# How a two-helix minibinder meets a DUF4489 domain

## The starting design and how it sits

The target is a DUF4489 domain-containing protein from Clostridium, possibly one domain of a longer chain. The binder is a 73-residue minibinder.

Target sequence: MLENLLLKAGINNIVSLSKEATTDTTLTGTTAQTKTFETLSIDLDNINSSVLLTGIIDFSITDENTSTGTTLGPLKLEVSRNFNGTTIPILFQTFVMSSLEYTNGISSSQHFKFHWLDLNPASSLCPNTCNNLFKDNCAANITYIFNLSTTGLGSATQSAGVVPKDYYSLNLIEVPKQR

Starting binder sequence: NSERIMYQIMVLSQAHLQVADAAINFRKARRRAEENPGDEDAERDARQARRRLRDAEGFAESMADRFEKENNQ

The two are predicted to dock like this:
């Protein structure tokens, strides 16, 4: 859908991935953990461009044992950019819900939603042989790594993450250089 | 020109994010109604969520059509 909207406006450098998950990417228990659930790359037509990241990621939290006041999470979305061998975190979002009362186990469905501009990801790493007029000389491939992380979930039997049938939509859009 | 392109990207991407949010809410509401047959509140919530999804889709298409016309002038 987003590709079609942008094409009507003459905007054609977009990478989109929208699907229901088919694999389980979950974190379990109270230890610090990180897992990558998706990667997505865009080739920039202009090295001075920025990348607009938009998306929504459905996720699930379950806990087998009930306790009054069990904390759900924290579950973090951490998006990193990789360009030219360097990986830098660019976006963080956190879900946590505290002081809940549960009597029969926990099953909760939540989502991350983001609209974030990654400024000039290639500008510091390309040679100054281009003044934006020679796109063929200064191609840039930028990879975004979508991680789920936690410093430790609220209980040893808690699980949180993207499970089969959770939906996600991830979009990378090349945008003009900001003033 | 680059300011217009940036504005159009921001508007369309935000409109699409509203579609995606409404789509997730509709999926959840539909599943709840299917799991609870005869629950009038669940059925009403699913109908309302579908309406919100269609409204969000209509708005996104309307903005794209408007920008298409503007860019052809």

In the starting design, helix 1 crosses the target's strands. Its I9 packs against the target's I11, I173 and V175, and its I24 against the target's I56, D58 and Y167. Polar contacts flank this seam: the binder's D21 pairs with the target's K113, and its R27 with the target's E20. Helix 2 lies over the target's N-terminal helix, where small alanines meet L5 and acidic residues face K8.

All structures and binding effects described here are computed, not measured, and whether any of these designs binds in reality is unknown. Each mutant is compared with the template, the best design so far, and replaces it only when predicted to be better.

## The strand seam and the face of helix 2

The first mutant is V19L + A64I. In the template, V19 on helix 1 rests against the target's M1, and A64 on helix 2 touches the target's L5 and K8. Predicted affinity falls sharply, so the template stays. L19 loses M1, while I64 keeps L5 but not K8. Elsewhere, Q14 loses its H-bond to the target's H115. The added bulk of I64 may fit poorly on this close face, though the two mutations cannot be separated.

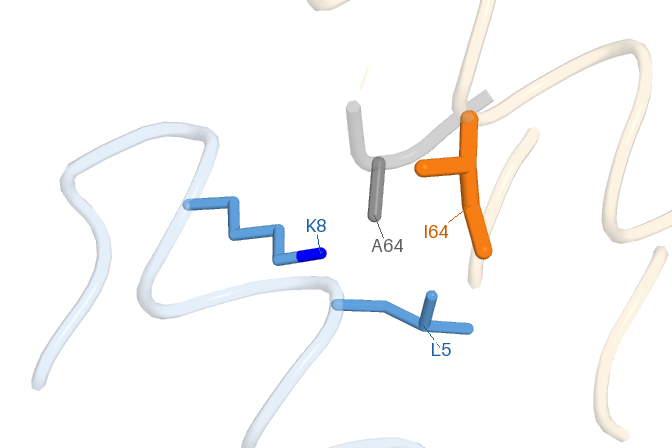
Close-up of A64I with the target's L5 and K8; the old side chain is gray, the new one orange and the target's residues blue. These views use one predicted model apiece and draw its polar contacts as dashes; the text follows the consensus of the predictions, so the two can differ.

Next comes I9L + I24V, two changes among the hydrophobic residues of helix 1 that meet I11, I173 and V175 (I9) and I56, D58 and Y167 (I24) on the target. The pair is predicted to destabilize the complex strongly, and the template is kept. The binder shifts in its modelled position. L9 now meets the target's L6 and I11, and V24 meets I56 and H111, without Y167. Valine is smaller than isoleucine, which may leave the space near Y167 underfilled.

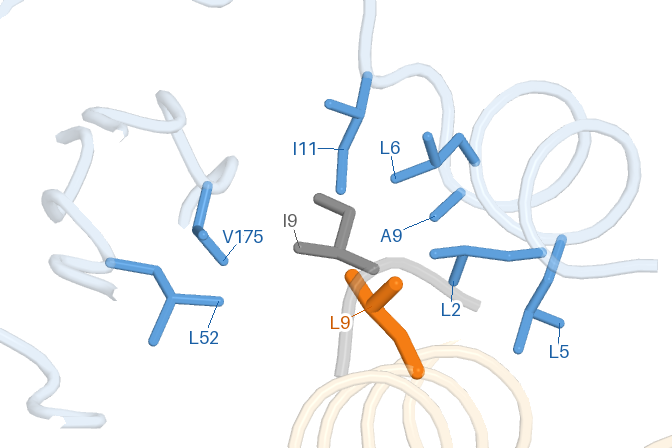
Close-up of I9L with the target's L2, L5, L6, A9, I11, L52 and V175.

The mutant Q8H + Q14N + F67R changes three positions. Q8 grazes the target's A9 and I11, Q14 packs against and H-bonds to H115, and F67 on helix 2 skims A9. Predicted affinity drops by a wide margin, leaving the template as it was. H8 and R67 still make only glancing contact, while N14 loses the H-bond and merely brushes H115. Asparagine's shorter side chain probably reaches H115 less well, but its share of the drop is unknown.

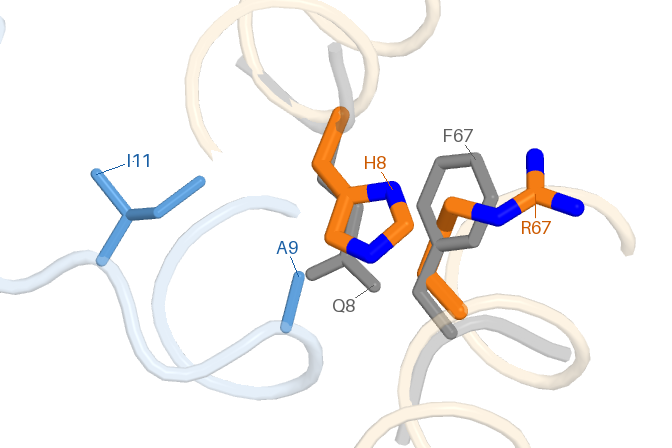
Close-up of Q8H and F67R with the target's A9 and I11.

## Around the target's N-terminal segment

H16Q + D65W alters both helices. H16 packs against the target's M1 and L2, and D65 forms a salt bridge with K8. The mutant's predicted affinity falls, and the template does not change. Q16 keeps its neighbors and adds L5, whereas W65 finds no lasting contact. The likely reason is charge: tryptophan cannot replace an acid opposite the target's K8.

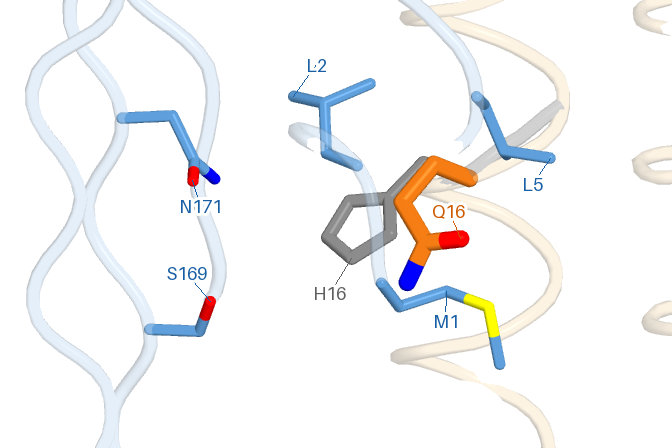
Close-up of H16Q with the target's M1, L2, L5, S169 and N171.

In I9V + F67M, the template's I9 contacts the target's I11, I173 and V175, and F67 grazes A9. Predicted affinity is essentially unchanged, so the mutant is not carried forward. V9 retains only I11, and M67 loses A9. I5 gains the target's I11 and L17 gains I56, but D21 and E61 lose their salt bridges to K113 and K8. Valine's smaller size fits its reduced contact; the contacts do not explain why the overall balance is so even.

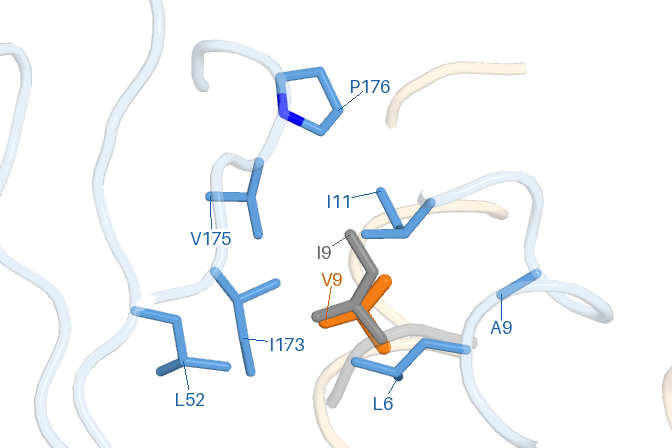
Close-up of I9V with the target's L6, A9, I11, L52, I173, V175 and P176.

A60E + A64E places two acids on helix 2, where A60 packs against the target's L5 and A64 against L5 and K8. It is predicted to destabilize the complex severely, and the template remains. Both glutamates still touch L5, and E64 gains a salt bridge with K8. Helix 1, however, loses contacts with the target's P176, H115 and M1. Charged side chains probably suit the greasy L5 poorly, and the new salt bridge does not make up the difference.

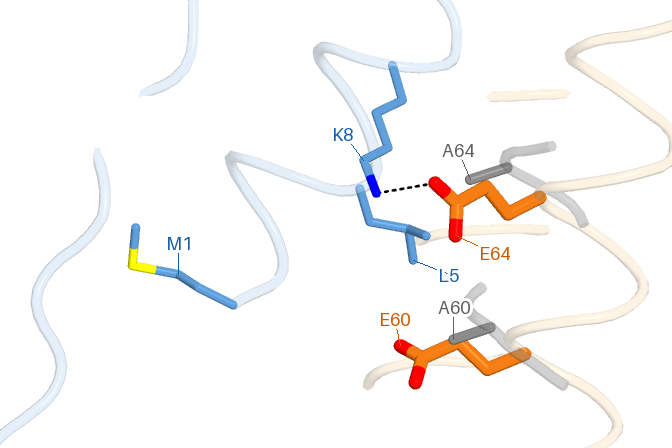
Close-up of A64E and A60E with the target's M1, L5 and K8.

## From the leucine contacts to the strand face

Q8Y + L17E is the next mutant. Q8 only skims the target's A9 and I11, while L17 packs against G55 and K113. Predicted affinity falls, and the template stands. Y8 packs against A9, and E17 forms a salt bridge with K113 but leaves G55. R27 exchanges its salt bridge with the target's E20 for one with D58. The charge gained at E17 may not repay the hydrophobic packing lost there, although Y8 could also contribute.

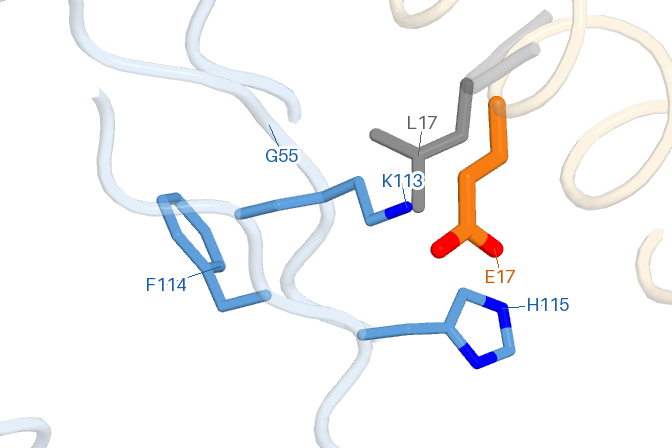
Close-up of L17E with the target's G55, K113, F114 and H115.

L12F + A60V enlarges two side chains. L12 on helix 1 packs against the target's L6, and A60 on helix 2 against L5. The result is a large predicted loss of affinity, with no change of template. F12 moves to L2 and L5, and V60 loses its L5 contact. Contacts to the target's P176, I173 and H115 also disappear. Phenylalanine may simply be too large to keep leucine's place beside L6.

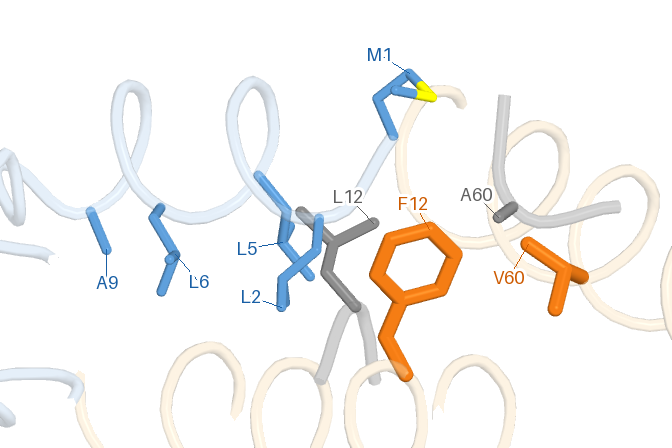
Close-up of L12F and A60V with the target's M1, L2, L5, L6 and A9.

D21Q + I24F + E61D spans both helices. D21 H-bonds to the target's H111 and pairs with K113, I24 packs against I56, D58 and Y167, and E61 touches L5 and pairs with K8. The prediction shows no clear change, and the template is retained. Q21 H-bonds to K113 and packs against I56, F24 reaches Y167, Y168 and S169 as well as I56, and D61 only grazes L5. New aromatic contact at F24 may offset the two lost salt bridges.

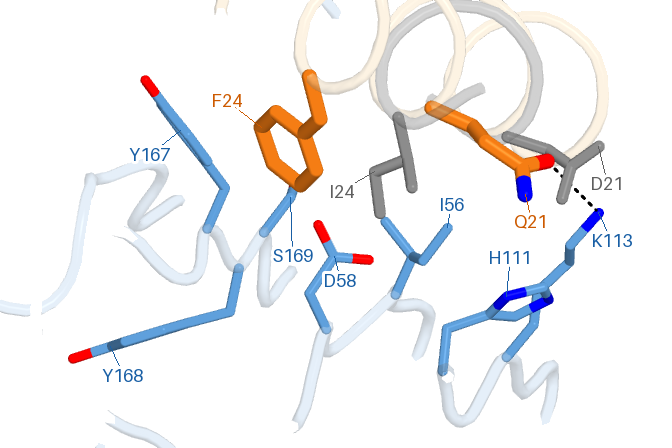
Close-up of I24F and D21Q with the target's I56, D58, H111, K113, Y167, Y168 and S169.

Q14L + D21E returns to the strand face. Q14 packs against and H-bonds to the target's H115; D21 H-bonds to H111 and forms a salt bridge with K113. This mutant is predicted to stabilize the complex and becomes the template. L14 still packs against H115, without the H-bond. E21 keeps both polar contacts and adds packing against I56, H111 and K113. The longer acid probably covers more surface while preserving its charge, though L14 may share the benefit.

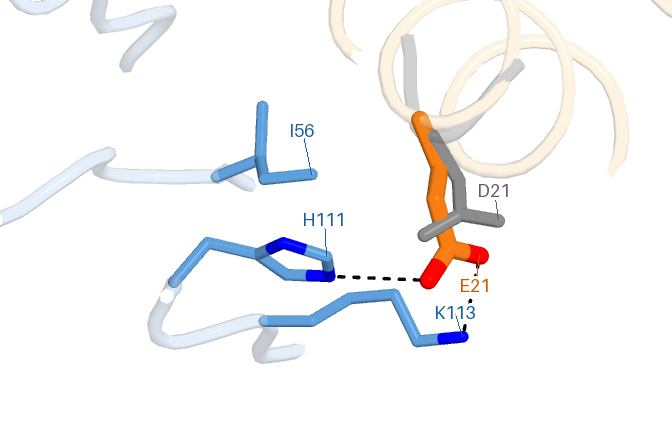
Close-up of D21E with the target's I56, H111 and K113.

M10F + A23F puts two aromatic rings on helix 1. M10 packs against the target's L52 and H115, while A23 has no lasting contact. Predicted affinity rises, and the mutant is the new template. F10 holds the same two neighbors, F23 packs against Y167, and R27 gains an H-bond to the backbone of K165. Aromatic contact between F23 and Y167 is a plausible source of the gain, but the role of F10 is not isolated.

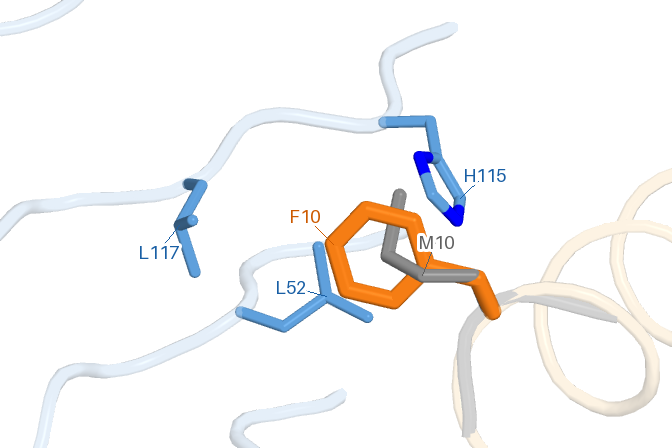
Close-up of M10F with the target's L52, H115 and L117.

## Leucines, H115 and the I11 patch

L12A + E57N trims one residue on each helix. L12 now packs against the target's L5 and L6, and E57 against M1. Predicted affinity falls, so the template is unchanged. A12 and N57 keep these neighbors, but A64 loses L5 and the salt bridge to K8 passes from D65 to E68. Alanine, being smaller than leucine, probably fills less of the space by L5 and L6.

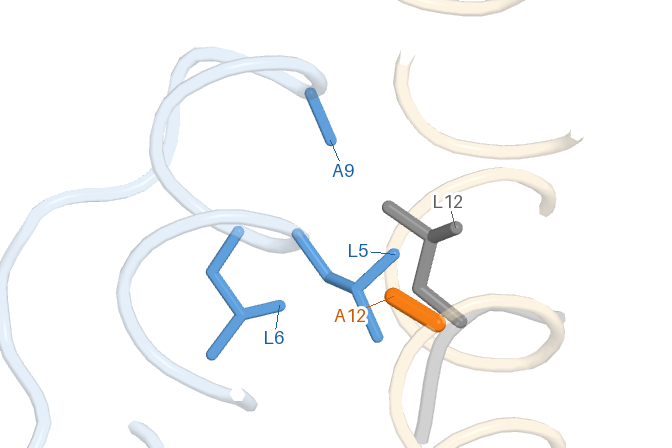
Close-up of L12A with the target's L5, L6 and A9.

L14G + F23A strips back two side chains: L14, which packs against the target's H115, and F23, which packs against Y167. The mutant is predicted to destabilize the complex, and the template is kept. G14 barely reaches H115, and A23 makes no lasting contact, although E61 gains L5. Lost hydrophobic surface is the likely cause, with the shares of the two positions unresolved.

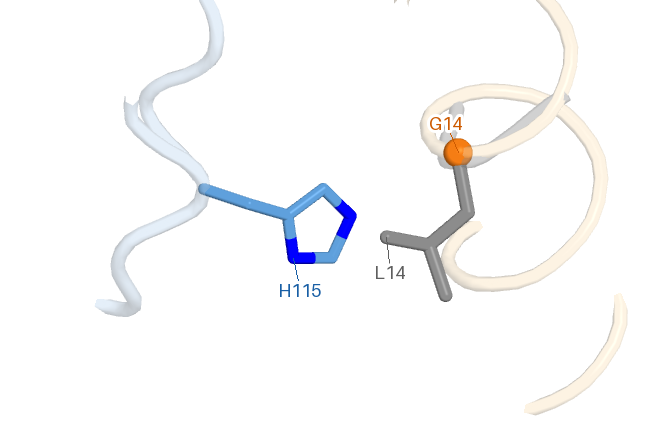
Close-up of L14G with the target's H115.

I9Y + A20G + E61Q changes I9, which packs against the target's I11 and V175; A20, which grazes I56; and E61, which packs against M1. Predicted affinity falls steeply, and the template holds. Y9 touches I11, I173, V175 and P176, G20 still grazes I56, and Q61 lightly meets L5 and K8 instead of M1. H16 even gains an H-bond to the backbone of L2. The contacts do not explain so large a loss.

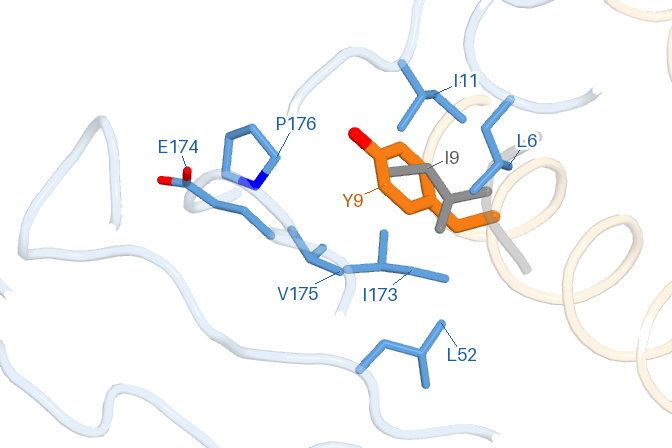
Close-up of I9Y with the target's L6, I11, L52, I173, E174, V175 and P176.

## The start of helix 1 and the D58 edge

S2T + M6A + K28H again changes helix 1 alone. S2 grazes the target's R179, M6 packs against V175 and Q178, and K28 forms a salt bridge with D58 and an H-bond to S109. Predicted affinity rises, and the mutant becomes the template. T2 packs against P176, A6 only brushes V175 and Q178, and H28 both H-bonds to and packs against D58. F10 gains L117 and V175, perhaps because the smaller A6 leaves it room.

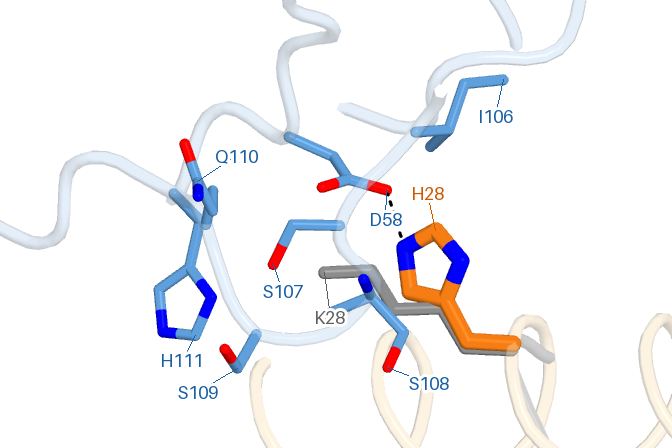
Close-up of K28H with the target's D58, I106, S107, S108, S109, Q110 and H111.

## The final design and what this target wants

This last mutant is the best overall, with a large predicted gain in affinity over the starting design. It carries S2T, M6A, M10F, Q14L, D21E, A23F and K28H.

Final binder sequence: NTERIAYQIFVLSLAHLQVAEAFINFRHARRRAEENPGDEDAERDARQARRRLRDAEGFAESMADRFEKENNQ

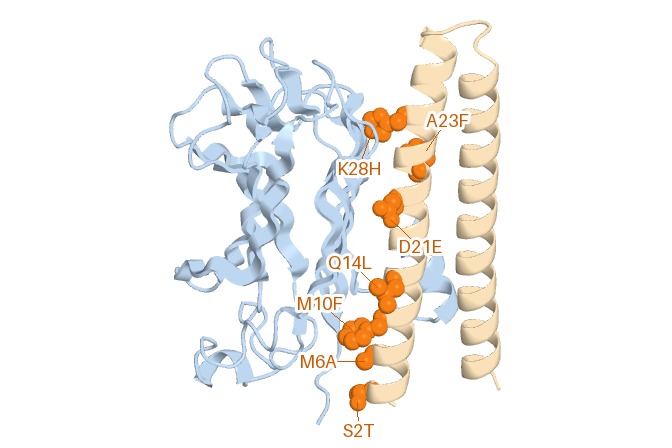
The whole final complex, with the target pale blue, the binder pale orange and the side chains that differ from the start shown as orange spheres.

The predictions favor a hydrophobic seam along helix 1. Position 9 suits isoleucine, with valine about as good in its one combined test; leucine and tyrosine appear only in much weaker mutants. Position 24 favors isoleucine or phenylalanine near the target's Y167, and position 12 favors leucine over both a larger and a smaller side chain. Leucine also looks preferable to glutamate at 17. Phenylalanine at 10 and 23, and leucine at 14 beside H115, belong to improved mutants.

Charge matters at the edges. An acid at 21 suits the target's H111 and K113, with glutamate favored, and histidine at 28 can serve D58. On helix 2, the predictions favor alanine at 60 and 64 against L5, and an acid at 65 facing K8.

What to avoid is bulk or charge at those alanines, short side chains at 14, and trading hydrophobic packing for a lone salt bridge. Because most mutations were tested together, these are preferences to test, not settled rules.